A minibinder against bacterial GlcG

The starting design was a 70-residue minibinder that laid three helices and a proline-rich loop against a mostly helical patch of the bacterial protein GlcG. All structures and effects on binding described here were predicted by computation, and none was measured in a laboratory.

Target sequence: MSAITLQQARDIIAASLAEGAKRGLKPLGILVLDAGGHLIAYERQDGASIGRFAVAMGKASGALQIGVSSRKIGEMAAERPTFVSSLAPLLPHGAVPAAGGVIVVDDKGSVLGAVGISGDTSDNDEICAIAGIAAAGLLVQS

Starting design: DDDDEDEEEAEGEGGRRLRRAILRYLQQPPPPAAEQEAELALKRAVAAAKTQKERYAIFREFLKKYDPEN

Modelled complex:
């Protein structure tokens, strides 16, 4: 079983930033967590608000804690908003129920960690996360 | 004789079981008004809780029938 290395986390972030630049997105904050939900790396582009870290962390950490992407958490929150909002105090960094938190897996489906992005629309944040993971040769939990 | 060992194991394996129960609950269609009332009671209980041990116990009880070990 492999863990996400620091170099892989840097490669994910660089490719995510490149995708954001290609699309002309607003400045992003991008982080990578290991399988235990601990920060490996975070980069915030110039001009991104300081709040991007907390949102990106809630997306990635919430996804790891619940076991599905923050997009799926958002879909579940639409159906059960009271329950999903009650989860936040239980979780180490809450849960942000919006796209942009993506679980990273190996070729056997084992969870390696997660990527969290905040800065543009949640759909665009997710697109950048997926692009970064793929460029690093890793897989996205579907 | 201290209960810290049981609490540690519950937060480890018990925490993983609880997260699986959370996901199973969220994957079910929401039932009508009776479960909505129970979710409001859950929200109030969680808001009153002071420790993570209390929050785990509240969620573990609420999700008891979704526990994969049941």
């Amino acid at each position: 079983m492999s863990a996400i290395t620091l170099q892989q986390a840097r490669d994910i972030i660089a490719a995510s930033l490149a995708e954001g630049a290609k699309r002309g997105l607003k400045p992003l904050g991008i982080l990578v967590l290991d399988a235990g939900g601990h920060l490996i790396a975070y980069e915030r582009q110039d001009g991104a608000s300081i709040g991007r870290f907390a949102v990106a962390m809630g997306k990635a950490s919430g996804a790891l804690q619940i076991g599905v992407s923050s997009r799926k958490i958002g879909e579940m929150a639409a159906e059960r908003p009271t329950f999903v909002s009650s989860l936040a105090p239980l979780l180490p960094h809450g849960a942000v129920p919006a796209a942009g938190g993506v679980i990273v897996v190996d070729d056997k489906g084992s969870v390696l960690g997660a990527v969290g992005i905040s800065g543009d629309t949640s759909d665009n944040d997710e697109i950048c996360a997926i692009a970064g993971i793929a460029a690093a040769g890793l897989l996205v939990q579907s | 004789d201290d209960d810290d060992e049981d609490e540690e194991e519950a937060e480890g394996e018990g925490g993983r079981r609880l997260r699986r129960a959370i996901l199973r609950y969220l994957q079910q269609p929401p039932p009508p008004a009776a479960e909505q009332e129970a979710e409001l009671a859950l929200k109030r209980a969680v808001a009153a809780a002071k420790t993570q041990k209390e929050r785990y116990a509240i969620f573990r009880e609420f999700l008891k029938k979704y526990d994969p070990e049941n």

The target's F83 sat at the center, surrounded by the binder's I22, Y25 and L26 from helix 2, E39 and L42 from helix 3, and F59, F62 and L63 from helix 4. On one side, the target's R80 formed hydrogen bonds with binder Y25 and the loop backbone, plus a salt bridge with binder E39. On the other, the binder's V46, Q52, R55 and Y56 covered the target's P89 and L90. Each mutant was compared with its parent, the best design up to that point, and all substitutions were in the binder.

The first mutant combined R17E in helix 2 with K50T in a loop, replacing residues that had no steady contact with the target. It was predicted to be beneficial and became the parent. Neither new residue engaged the target, although binder L40 gained a contact with target T82 and binder L63 lost its contact with target F83. These shifts did not clearly explain the gain.

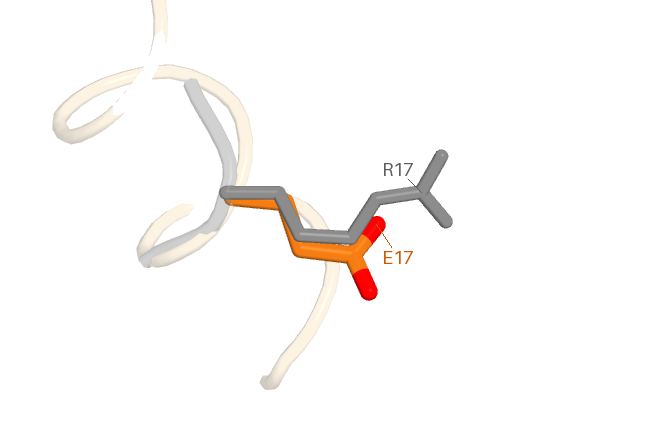
R17E, with the old side chain in gray and the new in orange; target residues, blue in the close-ups, were too distant to be drawn here. Dashes in these pictures mark polar contacts in a single prediction; the text counts only contacts that most of the models share.

L23I and E39L changed a helix 2 leucine that rested on target V68 and a helix 3 glutamate that lay against target T82 and F83. Predicted affinity decreased, and the parent was kept. L39 touched the same residues as before, but I23 moved to target I66, and the binder lost contacts including a hydrogen bond from its K43 to target S85. Altered branching or the missing charge may have shifted the fit.

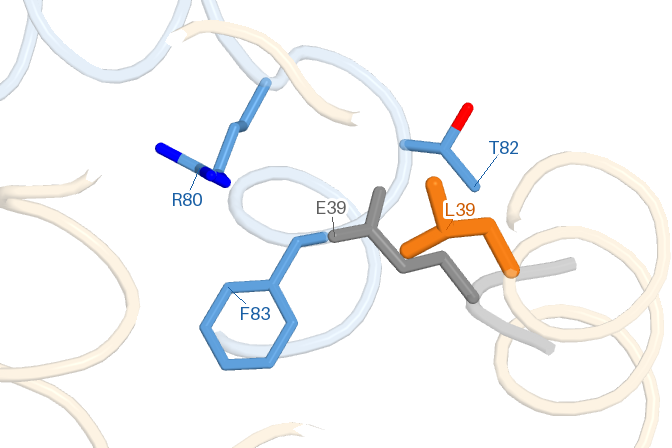
E39L beside target R80, T82 and F83.

Y25R replaced the helix 2 tyrosine lying against target R80 and F83, while Q28R replaced a loop glutamine whose backbone bonded to R80. The calculation disfavored the pair. Both backbone hydrogen bonds survived, but R25 no longer packed against target R80 and brought a positive charge close to it. Repulsion between the arginines was a plausible cause.

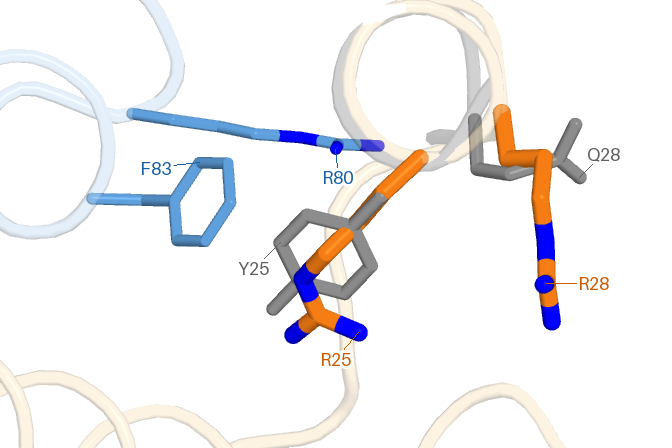
Y25R and Q28R with target R80 and F83.

In helices 3 and 4, L42E and F59T altered a leucine that touched target F83 and a phenylalanine that spanned target F83, S86, L87 and L90. This mutant was expected to be a much weaker binder. E42 formed a hydrogen bond to target S86, but T59 reached only L90. The new bond probably could not repay the combined cost of losing a broad aromatic surface and placing a charge beside target F83.

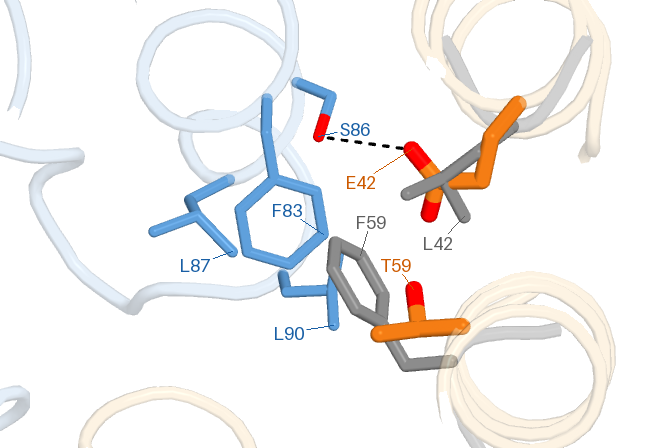
L42E and F59T with target F83, S86, L87 and L90.

P29Y was paired with R55V. The loop proline had a backbone hydrogen bond to target R80, and the helix 4 arginine lay across target P89 and L90. The substitutions were predicted to be strongly deleterious. The mutant could not be placed reliably on the target, so its contacts were unknown. Proline restricts the backbone, and its removal may have loosened the loop around target R80.

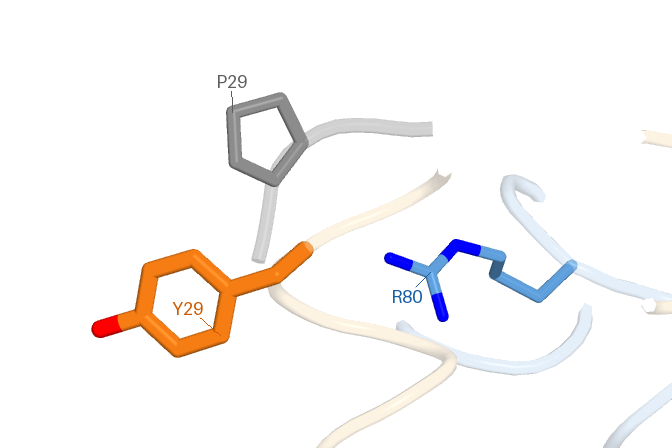
P29Y near target R80, with the mutant laid onto the parent's pose.

P29Y next appeared with Q52Y, which replaced a helix 4 glutamine that touched target L90 and hydrogen-bonded to its backbone. Predicted affinity fell sharply, and no dependable binding arrangement emerged. Tyrosine may have been too bulky to reproduce the glutamine's bond, although the loop substitution could also have been responsible.

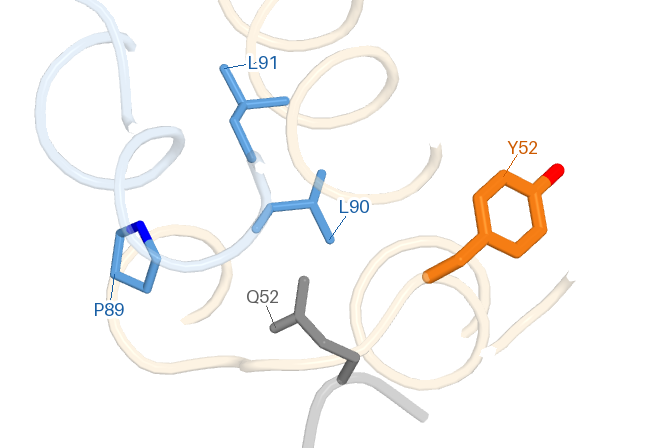
Q52Y near target P89, L90 and L91, superimposed on the parent's pose.

E11L in helix 1 and L40I in helix 3 changed a glutamate that only grazed target H38 and a leucine that packed against target T82. Together they were predicted to diminish binding. L11 had no steady partner, and I40 merely brushed target T82. Isoleucine branches closer to the backbone than leucine and may have fitted this edge less well.

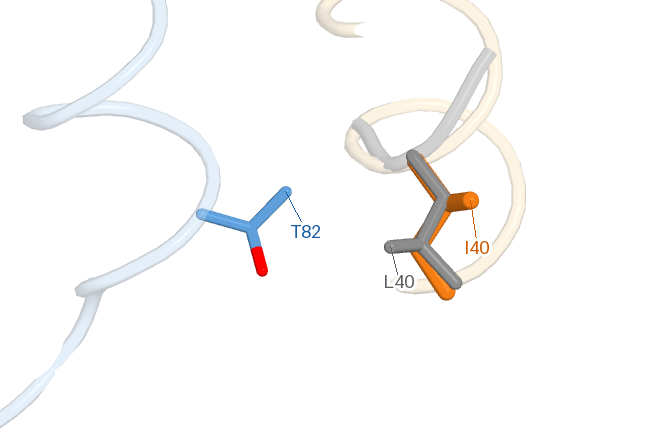
L40I next to target T82.

P30N removed the loop proline resting on target E79, and Q52W removed the glutamine bonded to the backbone of target L90. The calculation strongly disfavored this mutant and left its position on the target uncertain. A more flexible loop or a large indole in place of a slim amide could each have disturbed a flank of the interface.

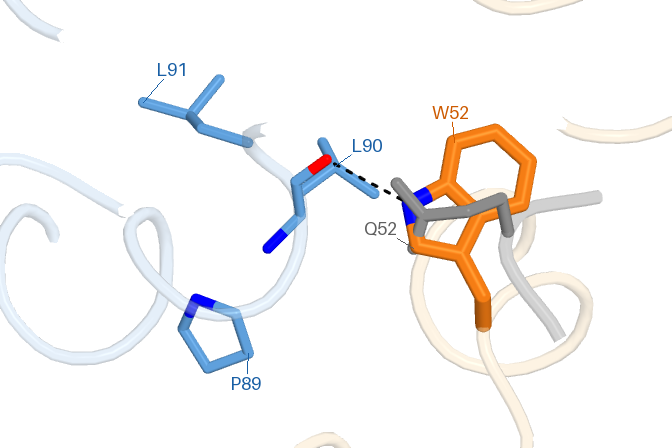
Q52W with target P89, L90 and L91.

Q28Y and P29Y put tyrosines at adjacent loop positions, both of which had backbone hydrogen bonds to target R80. A far weaker binder was predicted, with no trustworthy model of the complex. Every mutant containing P29Y had fared badly, suggesting that the proline helped shape the loop, although that substitution was never tested alone.

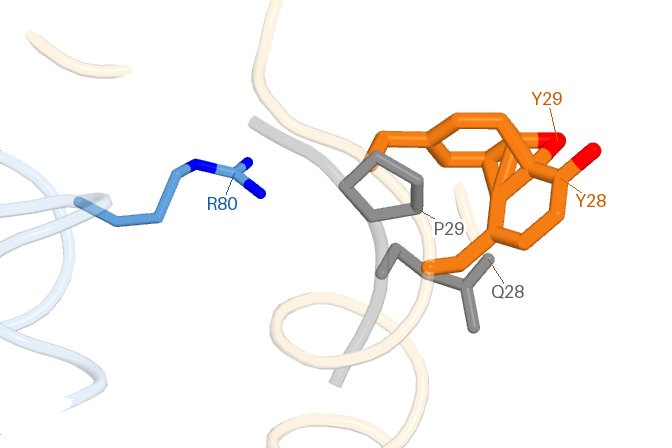
Q28Y and P29Y beside target R80.

K43R changed a helix 3 lysine that, in the parent, touched target T82 and S86 and hydrogen-bonded to S85. It came with F62A, at a helix 4 phenylalanine that met target F83. The pair was predicted to diminish binding greatly, and the new contacts could not be established. Since arginine preserved the charge, a cavity left by the missing ring seemed the likelier cause.

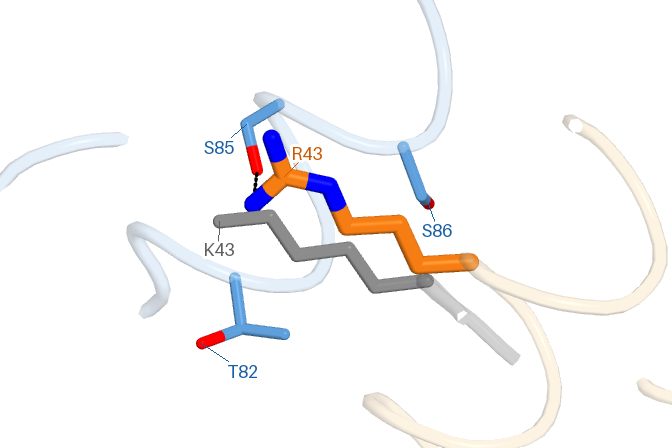
K43R with target T82, S85 and S86.

L26V shortened a helix 2 leucine touching target M76 and F83, while L42F enlarged the helix 3 leucine beside F83. Predicted affinity decreased steeply, and the mutant found no convincing position. Both new residues were hydrophobic, so shape probably mattered too: valine may have left a gap, or phenylalanine may have crowded the target's ring.

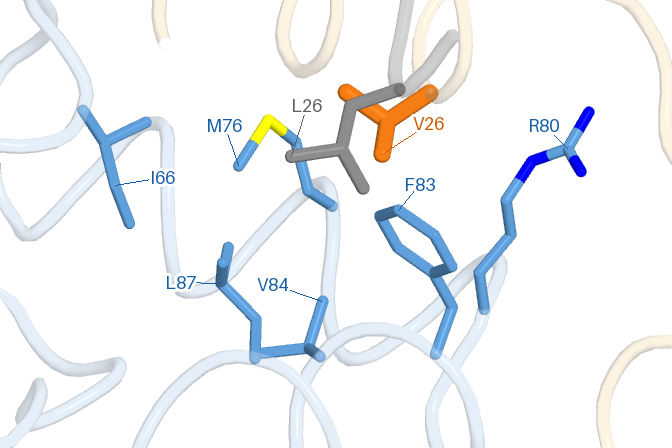
L26V among target residues including M76, R80 and F83.

L42G and F59T again changed the leucine on target F83 and the phenylalanine reaching from F83 to L90. The combination was predicted to be highly deleterious and gave no reliable complex. It removed much of the nonpolar surface facing the target's ring, and glycine may also have destabilized helix 3.

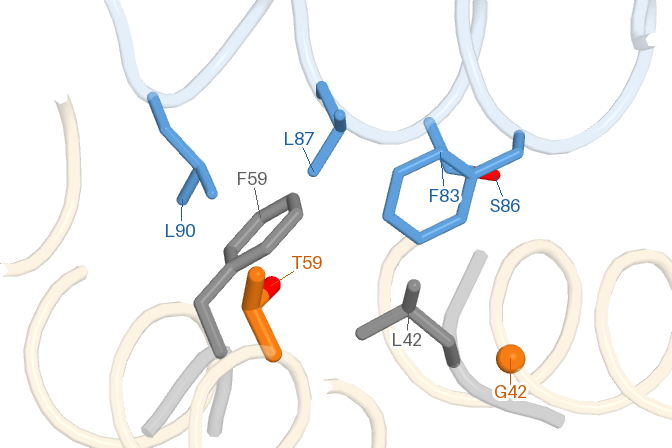
L42G and F59T with target F83, S86, L87 and L90.

Q28S and I58A were made on a parent that still carried only R17E and K50T. Q28 had bonded to target R80 through its backbone, and I58 in helix 4 had no steady target contact. The substitutions were predicted to boost binding, and both were carried forward. S28 kept the backbone bond and added a side-chain hydrogen bond to target R80, while binder K43 let go of target S85 and S86, and binder R55 of target L90. The short serine may have held its hydroxyl in a good position for the arginine, but a contribution from A58 could not be excluded.

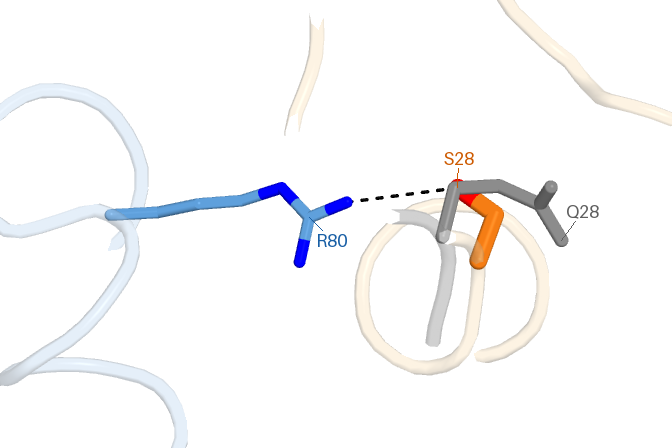
Q28S beside target R80.

In helix 2, I22Y and L23M replaced an isoleucine on target F83 and L87 and a leucine on target V68. The mutant was heavily disfavored by the calculation. Y22 kept the old contacts, added target I66 and L90, and bonded to the backbone of target Q65. M23 moved to target I66, and binder S28 lost its side-chain bond to target R80. The wider reach of the tyrosine may have come at the expense of the fit elsewhere.

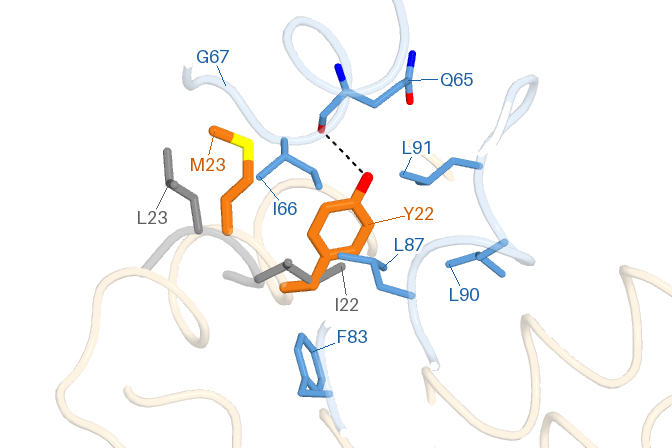
I22Y and L23M with target residues including Q65, I66, F83, L87 and L90.

R55L and F62D, both in helix 4, changed the arginine on target P89 and the phenylalanine on target F83. Much weaker binding was expected, and the binder's placement was unresolved. An aspartate would probably be costly to bury beside target F83. As with F62A, the result was consistent with a need for a large nonpolar residue there.

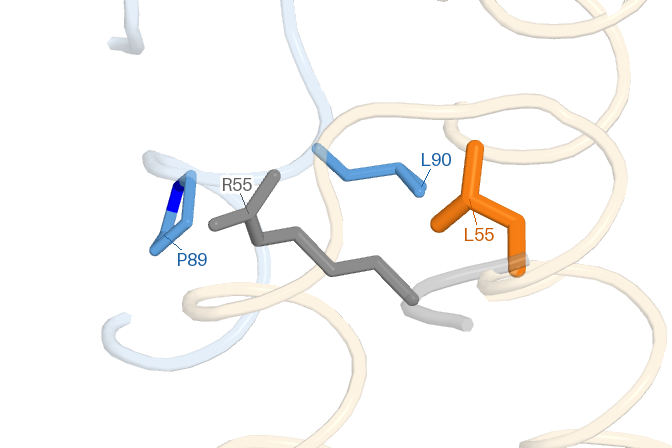
R55L near target P89 and L90, with the mutant overlaid on the parent's pose.

P32S in the loop and K64E in helix 4 altered residues with no lasting target contact. Predicted affinity increased, and this mutant became the parent. Neither S32 nor E64 engaged the target, so the contacts offered no explanation. As in the first mutant, the binder became more negative, but the role of charge was not isolated.

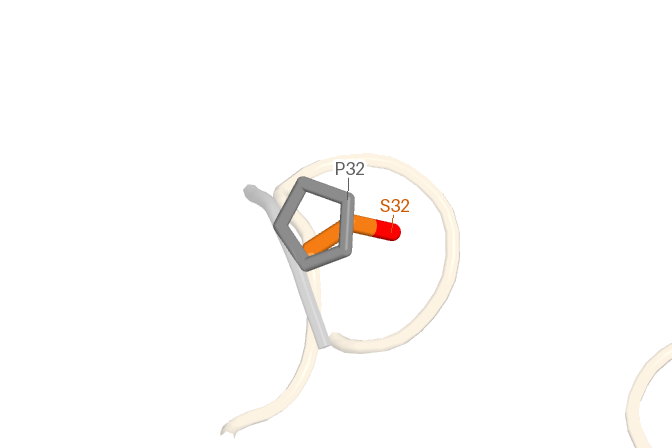
P32S, with no target residue near enough to be drawn.

L26Q replaced the leucine on target M76 and F83, and P31Y replaced a loop proline resting on target R80. The pair was predicted to be deleterious. Q26 made hydrogen bonds with target M76, E79 and R80 but left F83, while Y31 stayed against R80. That arginine traded its salt bridge with binder E39 for one with E35, and lost its bonds to the binder's S28 side chain and P29 backbone. The new polar contacts apparently did not make up for the lost packing and the rearranged bonds.

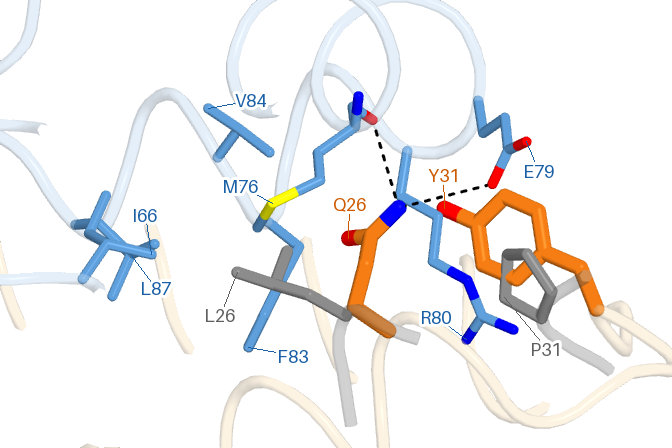
L26Q and P31Y with target residues including M76, E79, R80 and F83.

P30Y and R55I changed the loop proline on target E79 and the helix 4 arginine on target P89. The calculation disfavored them by a wide margin and produced no credible binding mode. As with P30N, the loop may have lost useful rigidity, though the shorter, branched residue at position 55 could also have contributed.

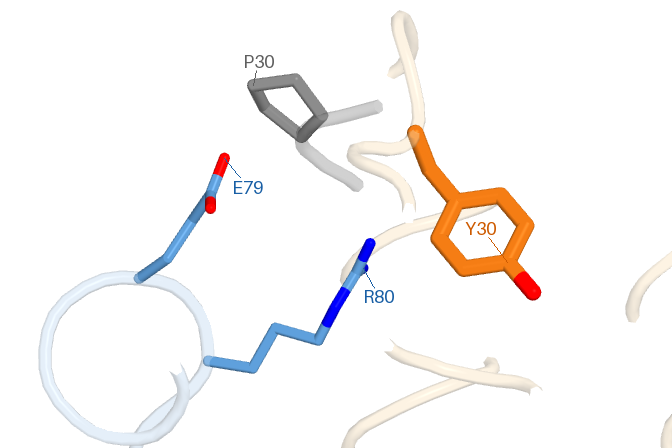
P30Y near target E79 and R80, with the mutant placed in the parent's pose.

V46M in helix 3 and R55F in helix 4 replaced residues that both leaned on target P89. A large decrease in affinity was predicted, and the complex was too uncertain for contacts to be assigned. The longer methionine and the rigid aromatic ring may have crowded the target's proline.

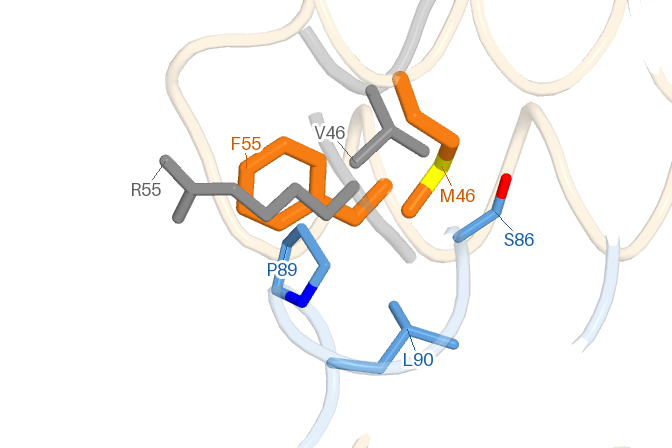
V46M and R55F with target S86, P89 and L90.

The best design overall carried R17E, Q28S, P32S, K50T, I58A and K64E. It was expected to be a much stronger binder than the starting design, and its interface was modelled with confidence.

Final design: DDDDEDEEEAEGEGGRELRRAILRYLQSPPPSAAEQEAELALKRAVAAATTQKERYAAFREFLEKYDPEN

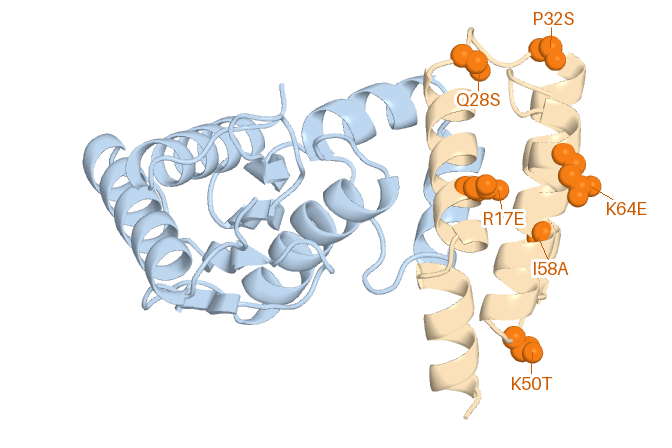
The whole final complex, with the target in pale blue, the binder in pale orange and side chains that differ from the start as orange spheres.

The predictions favored a closely fitted, largely hydrophobic pocket around target F83, extending toward M76, L87 and L90. The binder supplied it with aliphatic side chains at I22, L26 and L42 and aromatic ones at Y25, F59 and F62. Mutants that shrank, enlarged or added polarity to this lining were all disfavored, even when they gained hydrogen bonds. Around the rim, the calculation preferred to keep binder L23, L40 and K43, although the replacements were chemically similar.

At target R80, the predictions favored hydrogen-bond acceptors on a stiff loop: a small hydroxyl side chain at binder position 28 and prolines at 29 to 31, supported by Y25 and an acidic E39. Mutants that put tyrosines in the loop or arginines at 25 and 28 lost predicted affinity. At target P89 and L90, the preferred binder kept a compact V46, an aromatic Y56, a Q52 able to bond to the target's backbone, and a long, charged R55. Every mutant with an aromatic residue at 52 or a hydrophobic one at 55 was strongly disfavored.

Because substitutions came in pairs, these preferences for individual positions remained inferences. Taken together, the predictions favored preserving the pocket and the contacting prolines, offering target R80 another hydrogen bond, and confining other changes to positions away from the interface.